# Nanobody variants against a bacterial DUF86 domain-containing protein

The nanobody covered a largely helical surface of its target, a bacterial DUF86 domain-containing protein, along with an adjoining loop. The helices presented a mix of nonpolar and charged side chains, and the loop carried neighbouring aromatic rings. All structures and effects on binding described here came from computation, not experiment.

Target sequence: MYDLEIVIDLLHKLQEALNKIQVRMQSVKSVSDLTDSAKGVEKLDLLCMPLIVIGELVKKIDKLTDQSLLKNYPAIPWAEIKGMRNIVVHDYFNIDAEEIFNTCKEDIPRLSKTVGIMISDLGRK

Starting nanobody sequence: EVQLVESGGGLVQPGGSLTLSCAASGFTFSNYINAWYRQAPGKKRELVAGITRDGGLKYMDSVKGRFTISRDNAKNSVYLQMNSLRAEDTAVYYCATFNFTENSFKRVWGQGTLVTVSS

The predicted pose of the binder on its target:
């Protein structure tokens, strides 16, 4: 049905973006670490770019698999993940640092684990 | 590369006025969105005023009617006119610009200019 090699390549790119966020989050203990200093605001902006990439990659994977792959991993709220771009760009004047922090702290590690499982599952076939 | 330089900060009495300027180099403002943010000691950085590519304006509630953002594309500059200043307006003010033309997020900050409102 879909080109397995291309989908696995996109999943690896997705894992790479997820890893960037997790590395950058190692120094972030609270929302104030993203808002209260110039370095913190720079970290916030650096988290925003990979979140956009993640949302776009998930959309592309879903489209290329004709919506047949992601449904096999229902623990991930894929509709919310595909909408991650909007967390950043919907109100770009007033980026919601609390929403970014919660997403990066709670959702990203869970998604990264699932993507690893997806790559392993597709590699067995 | 895109660079932003703020100027115009200083010490002013309550009720006074200041004009902040932000000069840009390395791009043309007509393709960008511009904003002023401020950060007081111990507080998070917050939006003060924004202006869209098409000239749409946004202000935080506490500055509406007192502050005016404007842009002069010929001079590649953005301004913040600050009137009826109050002690709570004391902060470092930052100019920012945004580019979303390639379906990507890029925000560039200036160095900041200090505004102190004190008698």
């Amino acid at each position: 049905m879909y080109d397995l090699e291309i989908v696995i390549d996109l999943l690896h790119k997705l894992q790479e973006a997820l890893n960037k966020i997790q590395v950058r989050m190692q120094s972030v203990k609270s929302v104030s670490d993203l808002t209260d200093s110039a370095k913190g605001v720079e970290k916030l902006d650096l988290l925003c770019m990979p979140l956009i990439v993640i949302g776009e990659l998930v959309k592309k994977i879903d489209k290329l698999t004709d919506q047949s792959l992601l449904k096999n991993y229902p623990a991930i709220p894929w509709a919310e993940i595909k909408g991650m771009r909007n967390i950043v760009v919907h109100d770009y004047f007033n980026i919601d640092a609390e929403e970014i922090f919660n997403t990066c702290k709670e959702d990203i590690p869970r998604l990264s684990k699932t993507v690893g499982i997806m790559i392993s599952d597709l590699g067995r076939k | 590369e895109v660079q932003l330089v703020e100027s115009g900060g200083g010490l002013v009495q309550p009720g006074g006025s200041l004009t902040l300027s932000c000069a840009a180099s390395g791009f043309t403002f007509s393709n960008y969105i511009n904003a002023w943010y401020r950060q007081a000691p111990g507080k998070k950085r917050e939006l003060v005023a924004g202006i869209t590519r098409d000239g749409g304006l946004k202000y935080m509630d506490s500055v509406k009617g007192r502050f005016t953002i404007s842009r002069d594309n010929a001079k590649n500059s953005v301004y913040l006119q600050m009137n009826s200043l109050r002690a709570e307006d004391t902060a470092v003010y930052y100019c920012a610009t945004f580019n979303f033309t390639e379906n990507s997020f890029k925000r560039v900050w200036g160095q900041g200019t200090l505004v102190t409102v004190s008698s």

Each step changed the working design, meaning the best nanobody up to that point, and was compared with it.

## Step 1: F105R

Phe105, in the binder's CDR3, lay against target residues Asp45, Cys48, Ile52, Val88 and Ile95. For the F105R variant, binding was expected to be far weaker, and Phe105 stayed. The complex could not be modelled with confidence. Arginine probably put a charge into a mostly nonpolar patch, at a cost that nearby Asp45 could not offset.

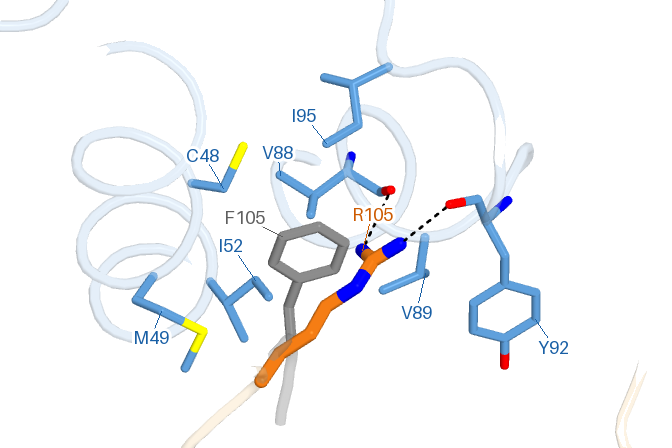
F105R (old side chain gray, new orange) with target residues in blue, including Cys48, Ile52, Val88 and Ile95. The close-ups each come from a single predicted structure, whose polar contacts are dashed; only those that persist from model to model count as bonds in the text.

## Step 2: F100V

Phe100 in CDR3 touched the target's Val89 and Tyr92. F100V was predicted to be strongly favorable for binding and entered the working design. Valine kept both partners, while binder Leu47 gained contact with target Asn94, and binder Ser104 with target Met49. The smaller side chain may have let the surfaces settle closer together.

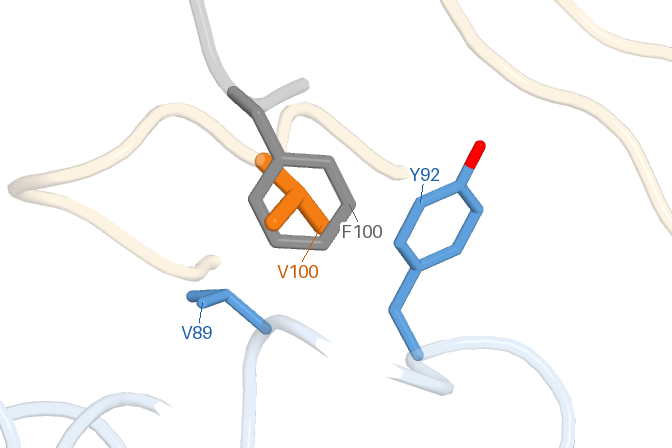
F100V with target Val89 and Tyr92.

## Step 3: E102G

Glu102 in CDR3 held target Arg85 through a salt bridge and a backbone hydrogen bond. The computed effect of E102G on binding was unfavorable, so it was dropped. Glycine retained only the hydrogen bond, suggesting that the charge pair mattered, although added loop flexibility may also have contributed.

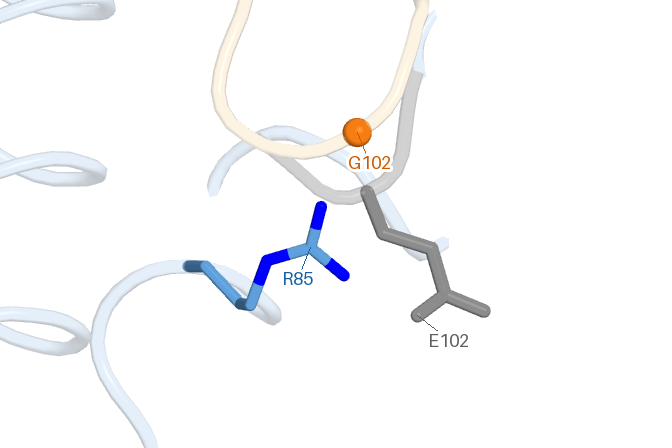
E102G with target Arg85.

## Step 4: F98L

Phe98 in CDR3 rested on the target's Tyr92 and Phe93. With F98L, expected binding was on par with the working design's, and the change was not kept. Leucine reached only Tyr92, and binder Thr52 also lost Phe93, but binder Asn103 gained a hydrogen bond to target Arg85. These shifts may have cancelled out.

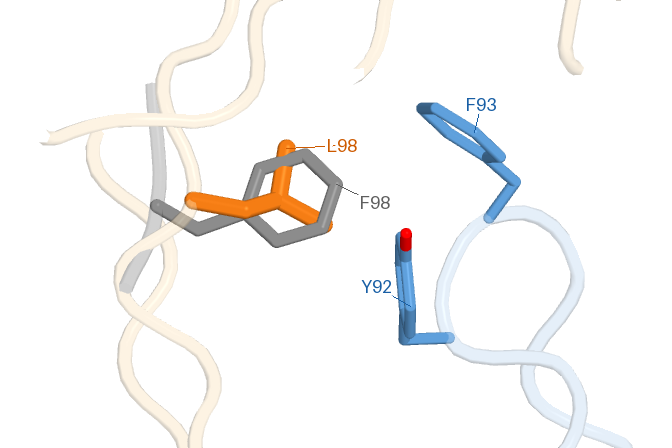
F98L with target Tyr92 and Phe93.

## Step 5: T52L+K58Q

In CDR2, Thr52 touched target Phe93 and Lys58 formed a salt bridge with target Asp91. T52L+K58Q was predicted to be very unfavorable for binding and was discarded. No reliable bound arrangement emerged. Crowding by leucine or loss of the charge pair could have been responsible, but neither change was tried alone.

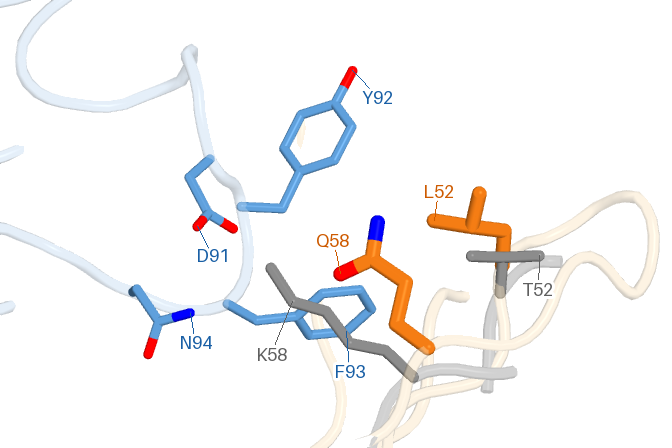
T52L+K58Q with target Asp91, Tyr92, Phe93 and Asn94.

## Step 6: S104Y

Ser104 in CDR3 contacted target Met49. The modelled effect of S104Y on binding was favorable, and it was carried forward. Tyrosine had the same partner, and its ring probably offered the flexible, nonpolar methionine a broader surface.

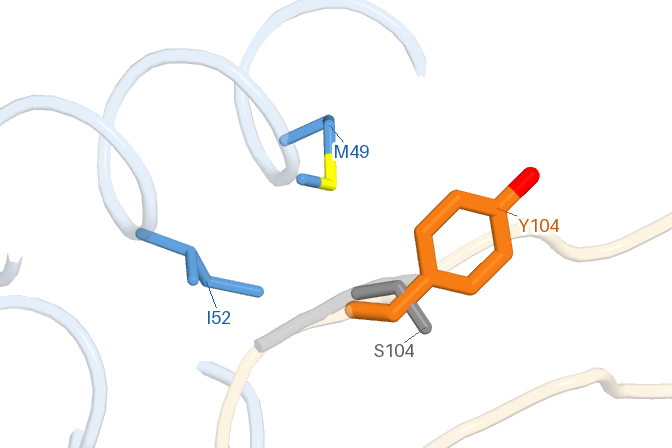
S104Y with target Met49 and Ile52.

## Step 7: F98N

Binder Phe98 still lay against target Tyr92 and Phe93. The F98N variant was expected to bind far more weakly and was set aside. Asparagine made a hydrogen bond to the Tyr92 backbone but gave up the packing against both residues, apparently a poor trade.

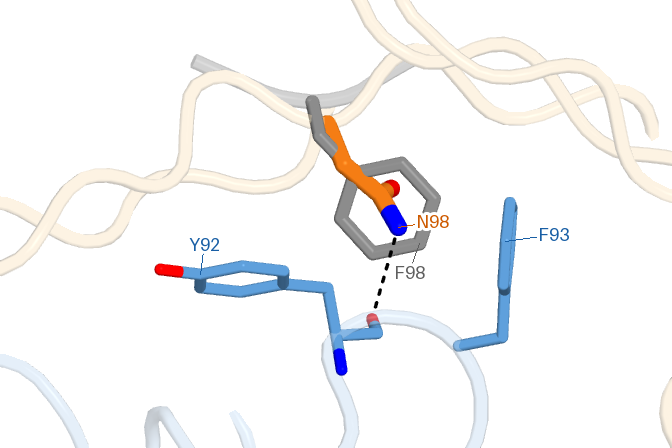
F98N with target Tyr92 and Phe93.

## Step 8: I33N+N103D

Ile33 in CDR1 touched target Tyr92 and Phe93, while Asn103 in CDR3 touched target Glu56 and hydrogen-bonded to target Arg85. I33N+N103D was computed to be unfavorable for binding and was not adopted.

Asn33 kept both contacts and added a hydrogen bond to Tyr92, and binder Arg45 gained contact with target Val41. Asp103 formed a salt bridge with Arg85 but sat close to the negative Glu56. That repulsion may have outweighed the gains, though the two changes were not separated.

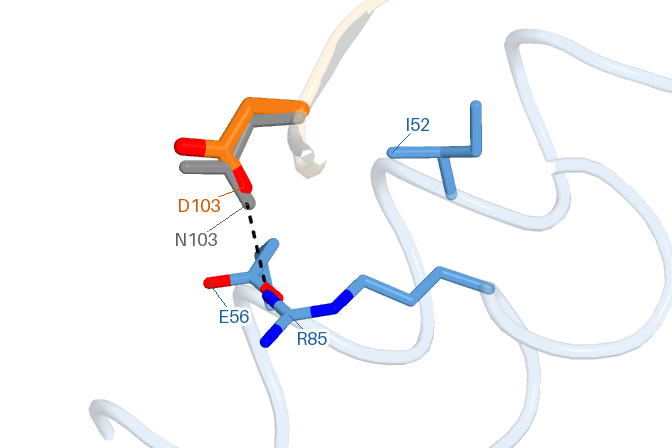
N103D with target Ile52, Glu56 and Arg85.

## Step 9: F105L

Binder Phe105 now sat among target Asp45, Cys48, Val88 and Ile95. The predicted effect of F105L on binding was strongly unfavorable, and phenylalanine remained. As with arginine, the nanobody could not be placed confidently. Nonpolar character alone seemed insufficient, pointing to a need for the ring's size or flat shape.

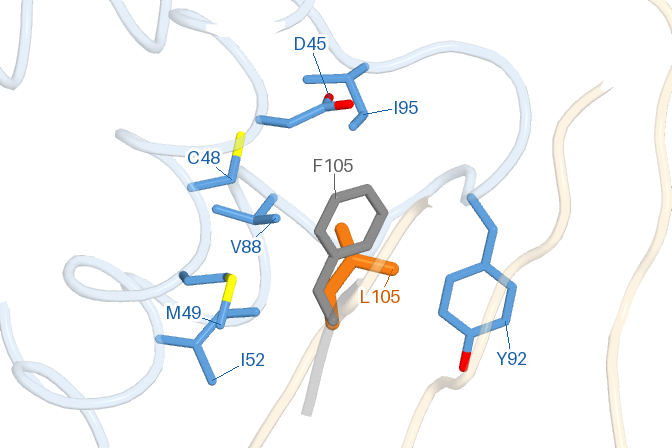
F105L with target residues including Asp45, Cys48, Val88 and Ile95.

## Step 10: I33F

Binder Ile33 contacted both Tyr92 and Phe93 of the target. For I33F, expected binding was weaker, so isoleucine stayed. Phenylalanine touched only Tyr92, perhaps because its rigid ring could not fit against both.

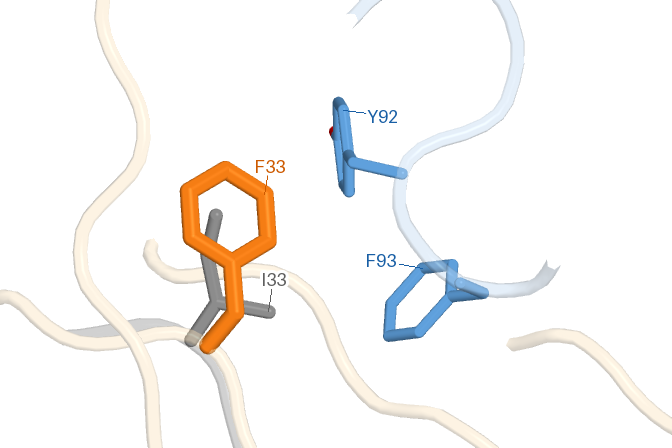
I33F with target Tyr92 and Phe93.

## Step 11: N31S+F98I

Asn31 in CDR1 had no consistent target contact, and binder Phe98 touched target Tyr92 and Phe93. N31S+F98I was predicted to be favorable for binding, and both changes joined the working design. Ser31 likewise had no lasting partner, while Ile98 kept both aromatic contacts, as leucine had not. A better fit at position 98 was plausible, but a contribution from Ser31 could not be excluded.

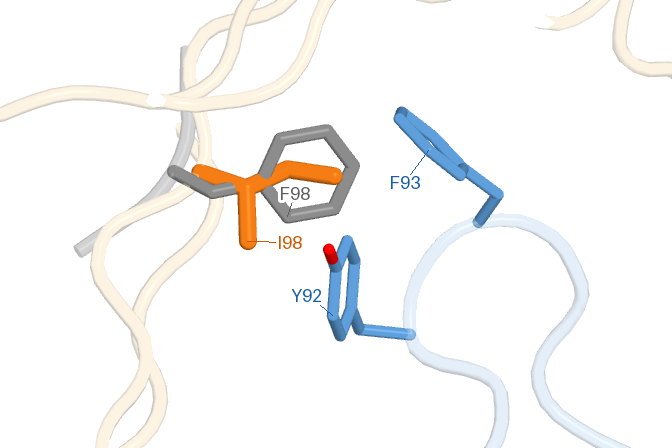
F98I with target Tyr92 and Phe93.

## Step 12: G50W

Gly50 in CDR2 only grazed target Phe93. The computed effect of G50W on binding was very unfavorable, and glycine was retained. Modelling gave no trustworthy complex. Tryptophan probably filled space that Phe93 needed.

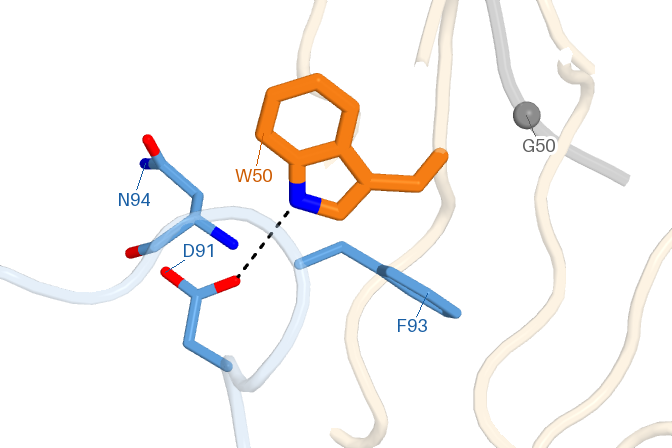
G50W with target Asp91, Phe93 and Asn94.

## Step 13: V100F+Y104S

Binder Val100 touched target Val89 and Tyr92, and binder Tyr104 touched target Met49. With V100F+Y104S, which restored both starting residues, binding was expected to be far weaker, and the working design stood.

Phe100 reached only Val89, while Ser104 still met Met49. Binder Tyr37 gained packing against target Phe93, but binder Glu102 lost its packing against target Arg85, and binder Asn103 lost its contacts with target Glu56 and Arg85. CDR3 may have seated less well, in keeping with steps 2 and 6.

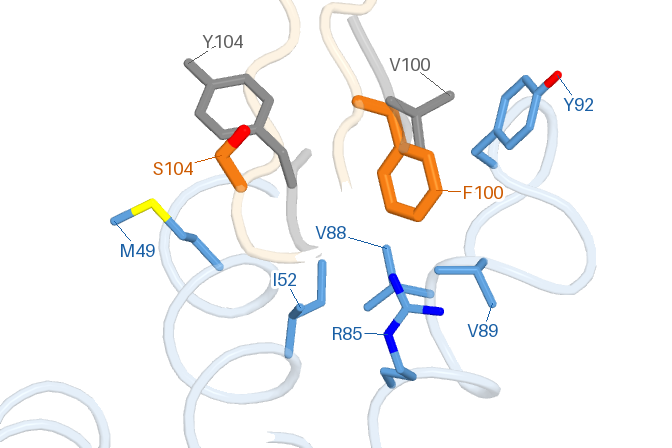
V100F+Y104S with target residues including Met49, Arg85, Val89 and Tyr92.

## Step 14: I33D

Binder Ile33 lay against target Tyr92 and Phe93. I33D was modelled as neutral for binding and was not kept. Aspartate preserved both contacts and hydrogen-bonded to Tyr92. Binder Phe105 also reached Tyr92, and the backbones of binder Arg45 and target Thr35 formed a hydrogen bond. These gains may have balanced the cost of partly burying a charge.

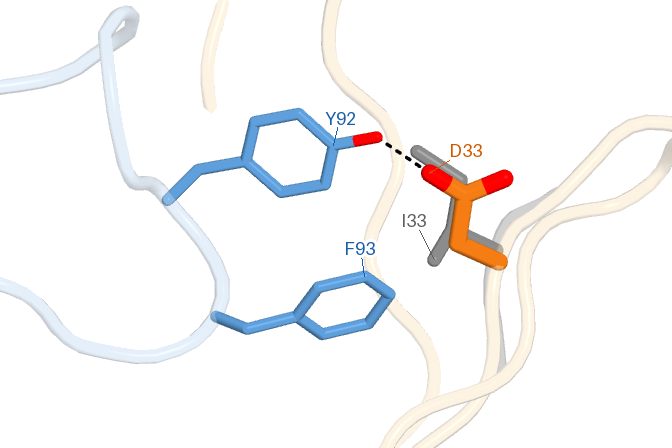
I33D with target Tyr92 and Phe93.

## Step 15: I33Q

Glutamine next replaced binder Ile33 beside target Tyr92 and Phe93. I33Q had essentially no predicted effect on binding, and isoleucine stayed. Gln33 touched both residues, although binder Glu102 lost its packing against target Arg85. Position 33 seemed able to accommodate a polar group.

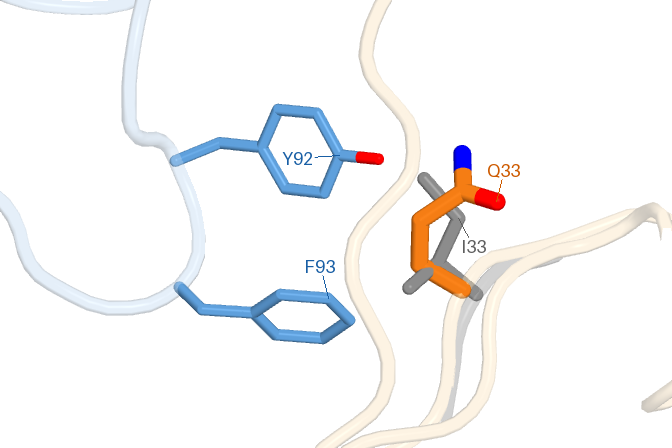
I33Q with target Tyr92 and Phe93.

## Step 16: I33L+I98W

Binder Ile33 and Ile98 each contacted target Tyr92 and Phe93. The I33L+I98W variant was expected to bind much more weakly and was dropped. Both new residues kept those partners, but binder Val100 lost target Val89, and binder Glu102 lost its packing and salt bridge with target Arg85. The bulky tryptophan may have displaced CDR3, though this step alone could not assign the cause.

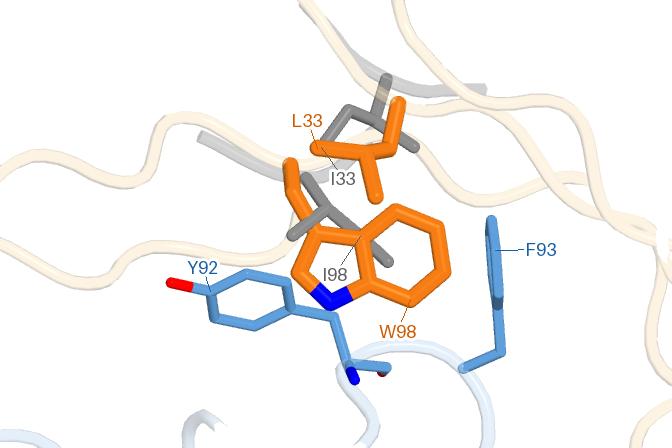
I33L+I98W with target Tyr92 and Phe93.

## Step 17: I33L

Binder Ile33, in contact with target Tyr92 and Phe93, was then changed alone. I33L was predicted to be unfavorable for binding and was not adopted. Leucine kept both contacts. Binder Phe105 lost target Asp45, while binder Arg45 gained a backbone hydrogen bond with target Thr35, hinting at a shift in seating. The loss was milder than in step 16, suggesting that Trp98 had added its own penalty.

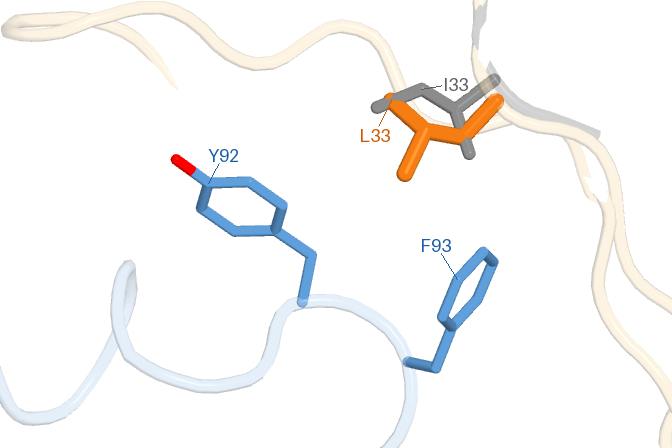
I33L with target Tyr92 and Phe93.

## Step 18: I33V

I33V shortened binder Ile33, which touched target Tyr92 and Phe93, by one carbon. Its computed effect on binding was negligible, and the working design was unchanged. Valine reached both residues, so the extra carbon appeared dispensable.

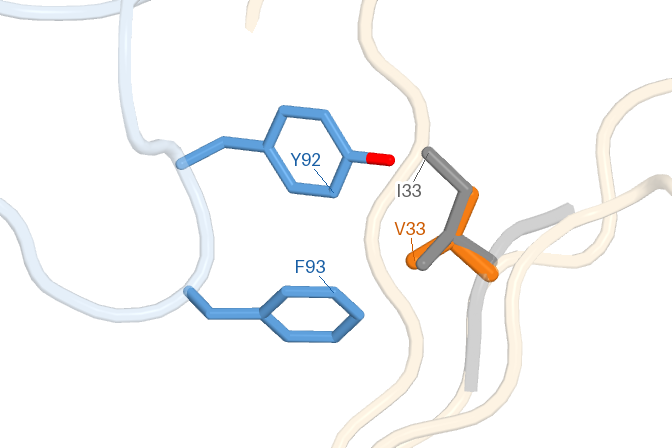
I33V with target Tyr92 and Phe93.

## Final design: N31S+F98I+F100V+S104Y

The best design overall was the one from step 11. It had a confidently modelled interface and was predicted to bind far better than the start.

Final sequence: EVQLVESGGGLVQPGGSLTLSCAASGFTFSSYINAWYRQAPGKKRELVAGITRDGGLKYMDSVKGRFTISRDNAKNSVYLQMNSLRAEDTAVYYCATINVTENYFKRVWGQGTLVTVSS

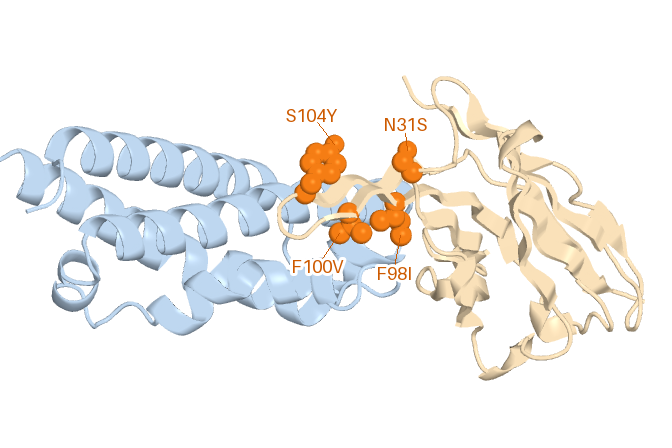
The whole final complex, with the target pale blue, the binder pale orange and side chains that differ from the start as orange spheres.

## What this target wanted from a binder

The predictions favored compact side chains around the target's Tyr92 and Phe93. The binder's Ile33, Ala35, Leu47, Thr52, Ile98 and Val100 lined this pair, and its Tyr37 hydrogen-bonded to the Phe93 backbone. Position 100 preferred valine to phenylalanine, and position 98 suited a nonpolar residue smaller than tryptophan. At position 33, shape seemed to matter more than polarity: valine, aspartate and glutamine matched isoleucine, whereas leucine and phenylalanine fell short.

Along the helices, the predictions favored aromatic binder residues, with Phe105 in the patch around target Cys48, Val88 and Ile95, and Tyr104 on target Met49. They also favored keeping binder Glu102 paired with target Arg85. The binder's Arg107 and Trp109 engaged target Asp45 but were never varied.

The predictions argued against arginine or leucine at binder position 105, asparagine at 98 and tryptophan at 50. Evidence from paired changes only also suggested caution about enlarging binder Thr52, removing the charge of binder Lys58, or placing an acid beside target Glu56.